Client: The target is a DUF3606 domain-containing protein from Flavobacteriales, possibly just one domain: MSKETKKRNKYNEDILEAVSIRYGVTVDYVRKCLRDVRVGIVPDQIKKEYNQGAKALETVVEKTVQNFINK

The starting design is a 94-residue minibinder: QKKKKKKKKKKKLKKNKKKLIIYRVLKKVYSALIRFEIIKEVLSKKEAKKRFKRRYSKILSEYKELKEEFGFENNPEFKEFDEKIADTDKFLDS

This is the structural model for those sequences.
């Protein structure tokens, strides 16, 4: 990650909170994992779960909008 | 011919704006539903209701307004969203 990752609303707040609840950590800790400030096996699992959720969200929403507009 | 071309551009811009509005609302709805699924799995029913109730009410209102504005009530492309919302409502009322 580079300096450019420090933009407002970069991370999806709902997915951040969901992952924080699952791992019993703060939302801020999840953000630190995503920025590589926290490293290791558990931070890697946190990053993987966040990224999978964010990708699933993008895929479903993009597909739904595209299918609706094309009708 | 310039007037017709300008009107075509304006129509295309309105369609793209409609697409962006729908995208933005659906993104909010689906991200809240992802959060809800995880919250239900990890937390007690009472805690899950407490954390989710206020945010869900606002998001449901936005989704309802979107459906009315763009006329996709009972549209099969949105079936997944409608089913997850119905399941969520059932959970929150139970």
């Amino acid at each position: 990650m580079s300096k450019e990752t420090k933009k407002r609303n970069k991370y999806n707040e709902d997915i951040l909170e969901a992952v924080s609840i699952r791992y019993g950590v703060t939302v801020d800790y999840v953000r630190k994992c995503l920025r590589d400030v926290r490293v290791g096996i558990v931070p890697d699992q946190i990053k993987k779960e966040y990224n999978q959720g964010a990708k699933a969200l993008e895929t479903v929403v993009e597909k739904t909008v595209q299918n609706f507009i094309n009708k | 011919q310039k007037k017709k071309k300008k009107k075509k551009k304006k129509k295309k811009l309105k369609k793209n704006k409609k697409k962006l509005i729908i995208y933005r609302v659906l993104k909010k709805v689906y991200s809240a539903l992802i959060r809800f699924e995880i919250i239900k799995e990890v937390l007690s029913k009472k805690e899950a209701k407490k954390r989710f109730k206020r945010r869900y009410s606002k998001i449901l209102s936005e989704y309802k307004e979107l459906k009315e504005e763009f006329g996709f009530e009972n549209n099969p492309e949105f079936k997944e969203f409608d089913e997850k919302i119905a399941d969520t409502d059932k959970f929150l009322d139970s």

Where do they meet?

Consultant: Mostly along target helices. One stretch offers D14, E17, A18, I21 and R22; another presents the largely nonpolar L57, V60, V61, T64, V65, F68 and I69. The binder's first helix spans both, with support from its other two. Every structure and change in binding here is computed, with no measurement to confirm it.

Client: What do binder mutations Y23H, L26T and Y30R do?

Consultant: They are predicted to destabilize the complex severely. The original side chains cover target L57, V60, V61, T64 and V65. The variant has no reliable pose, so its contacts are unknown, but polar replacements plausibly suit this greasy surface poorly.

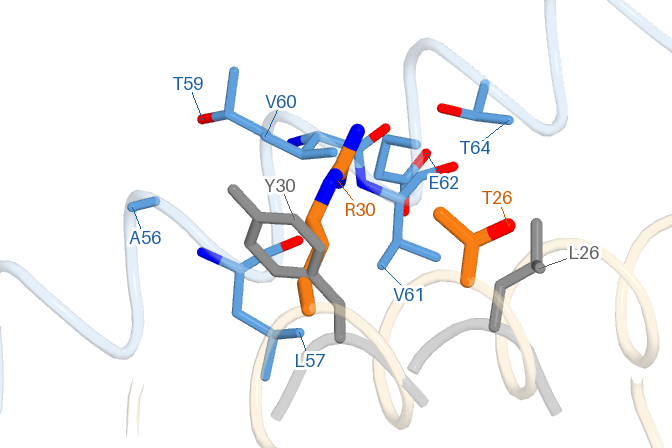
Y30R and L26T, overlaid on the earlier pose near target L57, V60, V61 and T64, with old side chains gray, new ones orange and target residues blue. Throughout, dashed lines are the polar contacts of just the one model drawn; a bond that most other predictions lack is treated as absent in the text.

Client: How about I22V with P76R?

Consultant: Predicted affinity is essentially unchanged, so the start remains the running best. The smaller valine still reaches target F68, and neither proline nor arginine at binder position 76 makes lasting contact.

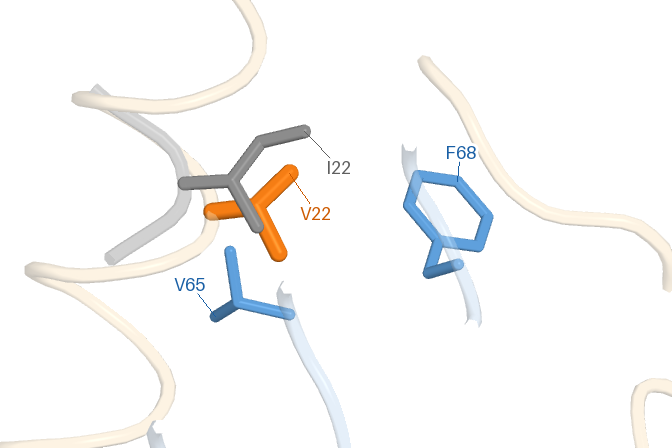
I22V beside target V65 and F68.

Client: And I22E with Y23R?

Consultant: That ranks far lower. Binder I22 and Y23 normally rest against target F68, V61 and V65, and the variant cannot be placed with confidence. A carboxylate against the F68 ring may be costly, though neither mutation is tested alone.

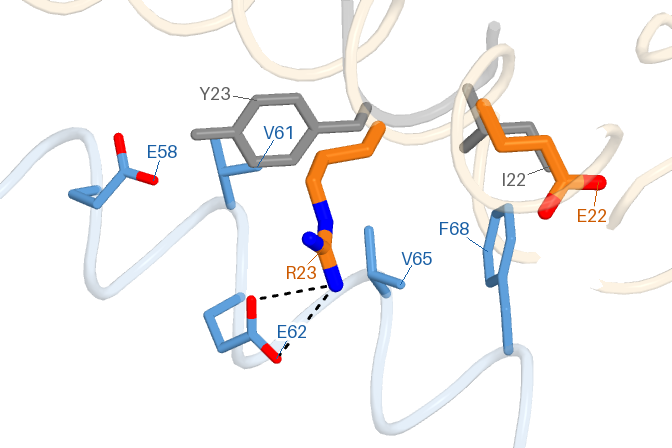
Y23R and I22E near target V61, E62, V65 and F68.

Client: What about K19A, Y23R and E77D?

Consultant: This variant is a better predicted binder and becomes the running best. Binder R23 keeps tyrosine's contacts with target V61 and V65 while adding a salt bridge to E62, as suits a long stem with a charged tip. Binder D77 pairs with target K71, and A19 retains target I69 but gives up V65. The credit is shared, though R23 is evidently tolerable, which casts more suspicion on the earlier I22E.

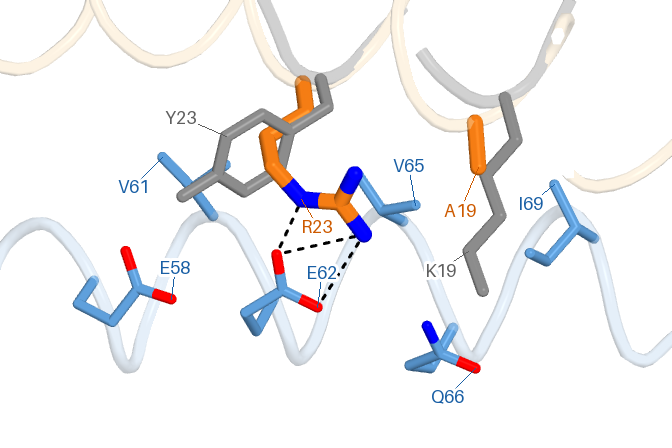
Y23R and K19A near target V61, E62, V65 and I69.

Client: What happens with S31P, F78Y and E80R?

Consultant: Predicted affinity is much lower. Binder P31 loses serine's hydrogen bond to target D14, and proline may also strain the helix. Binder Y78 keeps target T64 but loses F68, while R80 only grazes target V60, where glutamate packed.

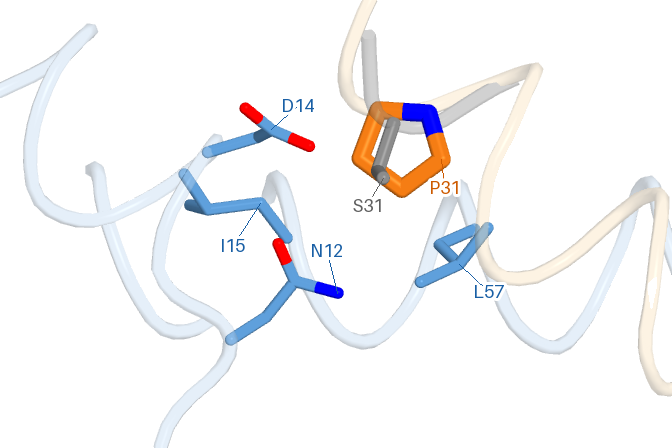
S31P among target N12, D14 and L57.

Client: And D77Y with F81S?

Consultant: The ranking hardly moves, and the running best stands. Binder Y77 trades the salt bridge with target K71 for packing on F68, while S81 lets go of target V60 and T64. One added ring may offset the loss of another.

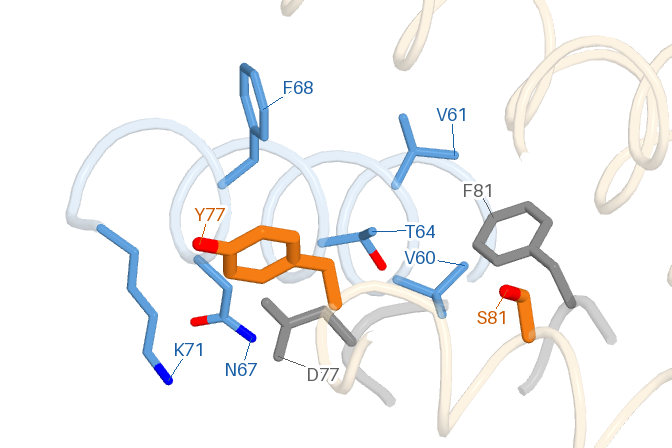
D77Y and F81S near target V60, T64, F68 and K71.

Client: How do R35H and F72L fare?

Consultant: They are predicted to stabilize the complex, and both carry forward. Binder H35 still lies against target D14, E17 and A18, but without arginine's salt bridges. Binder L72 keeps target F68, and S31 gains a hydrogen bond to target N12. The contacts don't readily explain the gain, but those bridges appear dispensable.

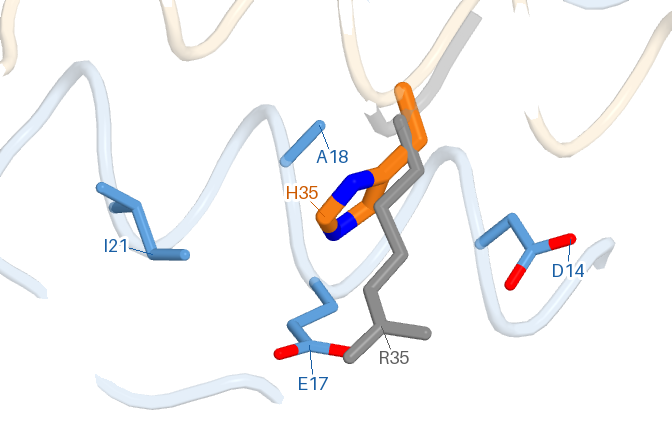
R35H beside target D14, E17 and A18.

Client: What about A19R, Y30W and F78Y?

Consultant: The result is a poorer predicted binder. Binder R19 adds target V65, W30 keeps target L57 and V60, and Y78 stays on target T64. However, binder K15 loses its hydrogen bonds to the backbone of target I69 and K71. The larger side chains may shift the fit.

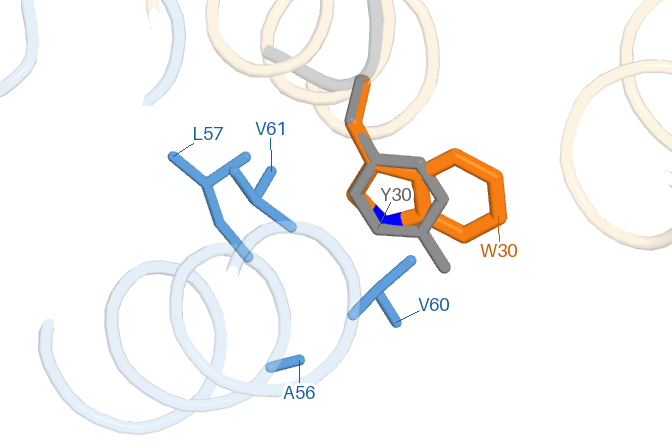
Y30W near target L57 and V60.

Client: And K15Q, D77G and F81Y?

Consultant: Together they rank lower. Binder Q15 scarcely reaches target F68 and I69 and lacks lysine's backbone hydrogen bonds. Binder G77 forfeits the salt bridge to target K71, and Y81 holds target V60 but loses V61 and T64. Any of these losses could contribute.

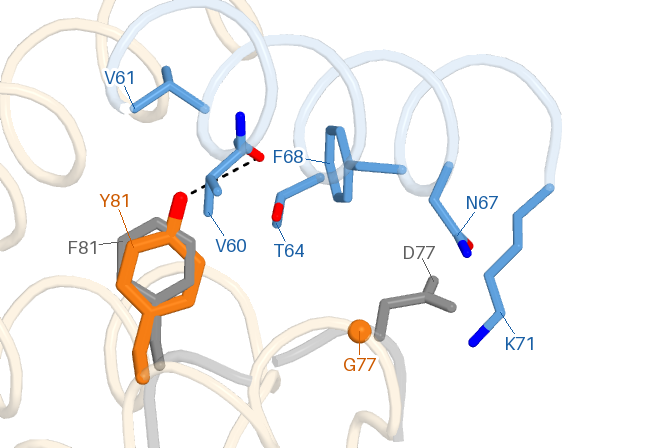
F81Y and D77G near target V60, T64 and K71.

Client: What do H35L and I38A do?

Consultant: Predicted affinity is higher, making this the running best. Binder L35 still contacts target D14, E17 and A18, and A38 still meets target A18 and R22. Binder R51 now forms a salt bridge with target E17, and the A32 backbone regains a hydrogen bond to target D14. Leucine and alanine both favor helices and may let this stretch seat more comfortably.

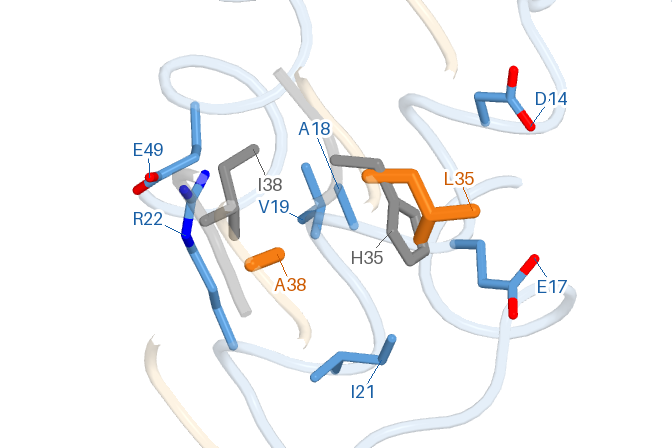
H35L and I38A facing target D14, E17, A18 and R22.

Client: How about Y30A with E41W?

Consultant: The pair is predicted to destabilize the complex greatly. Binder A30 touches target L57 but no longer V60. Binder W41 loses glutamate's salt bridge to target R22 and finds no stable partner. Nonpolar cover and a charge pair vanish together, so their costs can't be separated.

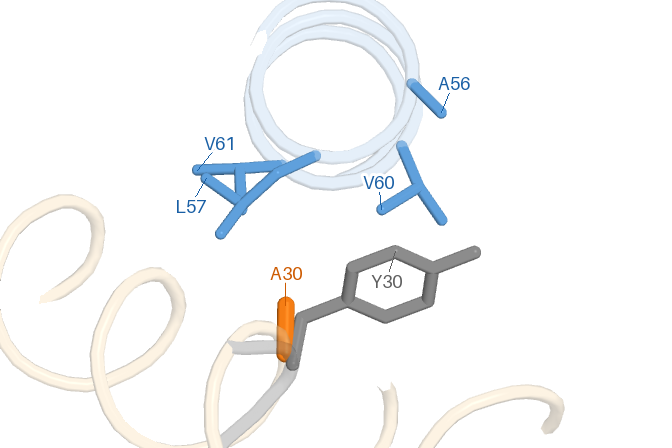
Y30A near target L57 and V60.

Client: And N75E with F78L?

Consultant: This ranks higher and takes over as the running best. Binder N75 only brushed target F68, whereas E75 forms a salt bridge with target K71, replacing the one from binder D77. Binder L78 keeps target T64, and Y30 extends to target A56. The relocated charge pair, the smaller hydrophobe or both may help.

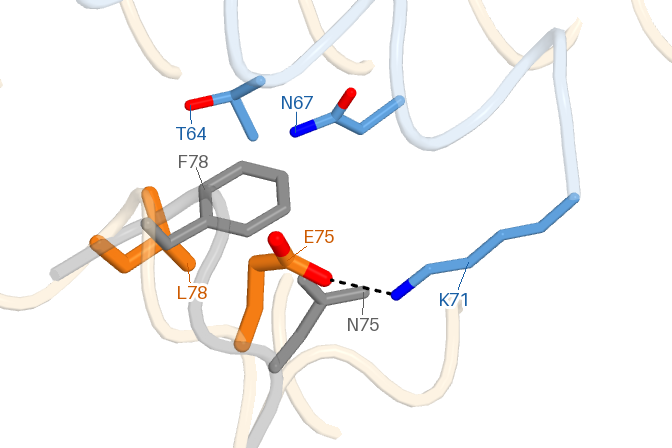
F78L and N75E near target T64 and K71, with the old binder overlaid on the new pose.

Client: What about K18F, I34W and E75Q?

Consultant: They make a far poorer predicted binder. Binder F18 contacts target F68 as lysine did, but neutral Q75 loses the salt bridge to target K71. Binder I34 sat against target I15 and G53; tryptophan leaves I15 and spreads onto A18, V19 and E49. It may be too bulky there despite touching more.

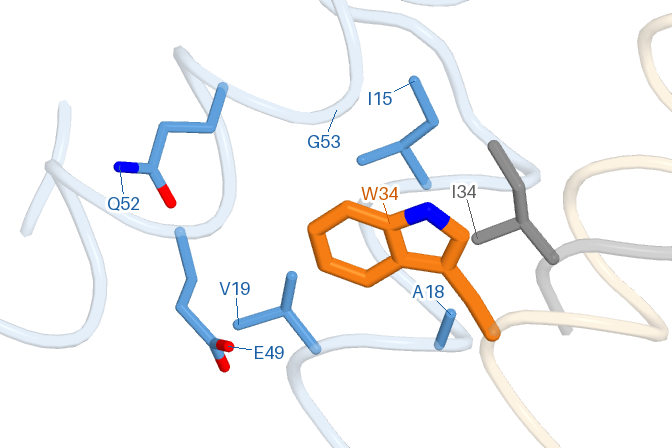
I34W among target I15, A18, V19, E49 and G53.

Client: And Y30L with I34F?

Consultant: Predicted affinity is lower. Binder L30 keeps target L57 but loses A56 and V60, while F34 retains target I15 and G53 and adds A18. Leucine probably covers less of the patch than tyrosine does.

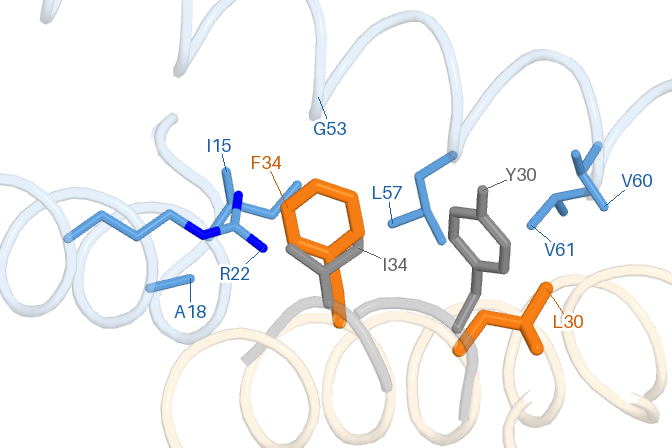
I34F and Y30L near target I15, A18, G53, L57 and V60.

Client: How do K27R and F81Y fare?

Consultant: The variant ranks lower. Binder R27 gains a salt bridge to target E58 and keeps L57, but loses V61. Binder Y81 stays on target V60, while D77 loses a salt bridge it had formed with target K63. Both variants containing F81Y fall back, hinting that the hydroxyl is unwelcome.

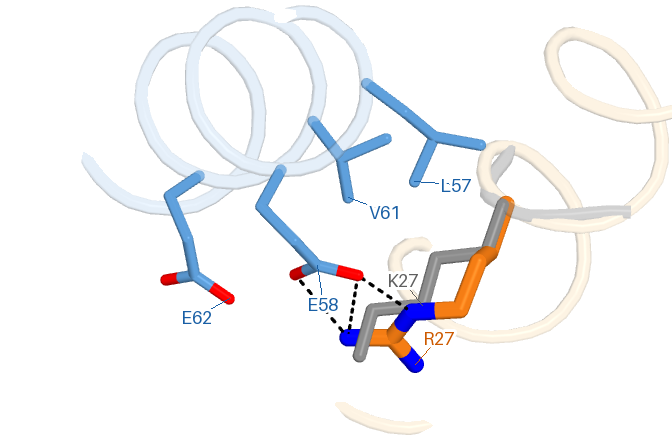
K27R near target L57, E58 and V61.

Client: What about K27R with I34F?

Consultant: Predicted affinity stays about level, so neither is kept. Binder R27 holds target L57 and V61 and forms salt bridges with E58 and E62, while F34 again adds target A18. The extra contacts bring no clear gain. Since these mutations are tolerated together, Y30L and F81Y look the likelier causes of the preceding two declines.

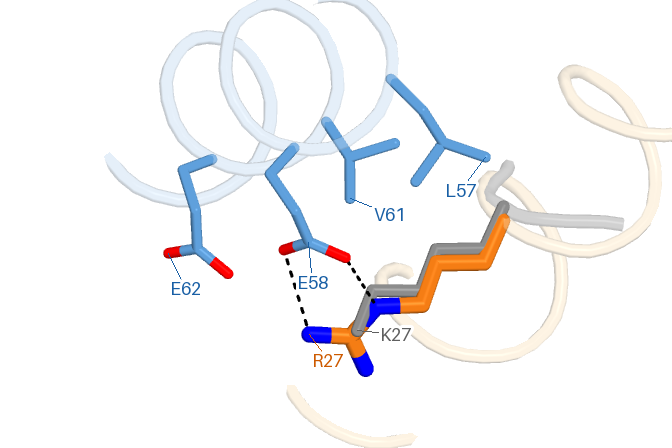
K27R near target L57, E58, V61 and E62.

Client: Which design is best overall?

Consultant: The one carrying K19A, Y23R, R35L, I38A, F72L, N75E, E77D and F78L. It is a far better predicted binder than the start, with a confidently modelled interface: QKKKKKKKKKKKLKKNKKALIIRRVLKKVYSALILFEAIKEVLSKKEAKKRFKRRYSKILSEYKELKEEFGLENEPDLKEFDEKIADTDKFLDS

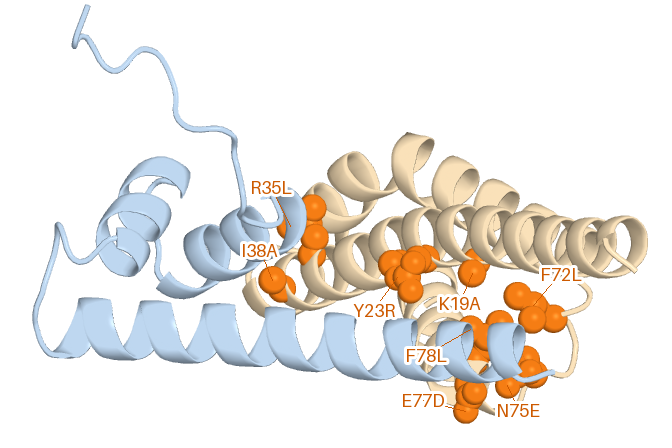
The final complex, with the target pale blue, the binder pale orange and side chains that differ from the start as orange spheres.

Client: So what does this target want from a binder?

Consultant: The predictions favor nonpolar cover along the target surface from L57 to F68, supplied by binder I22, L26, Y30, L78 and F81. Valine seems adequate at 22, whereas every variant replacing Y30 ranks lower, though always with other mutations. Near target I15 and A18, they favor moderate or small hydrophobes: binder I34, L35 and A38.

Around that core, they favor matched polar partners: binder R23 with target E62, binder E41 with target R22, binder E75 with target K71, and binder R51 and R55 with target E17 and D14. Binder S31 hydrogen bonds to target D14, and binder K15 to the target backbone around I69.

With the caution that the mutations come in groups, the predictions argue against an acid at binder position 22, proline at 31, tryptophan at 34 or 41, and tyrosine at 78 or 81. Extra salt bridges alone don't ensure higher predicted affinity.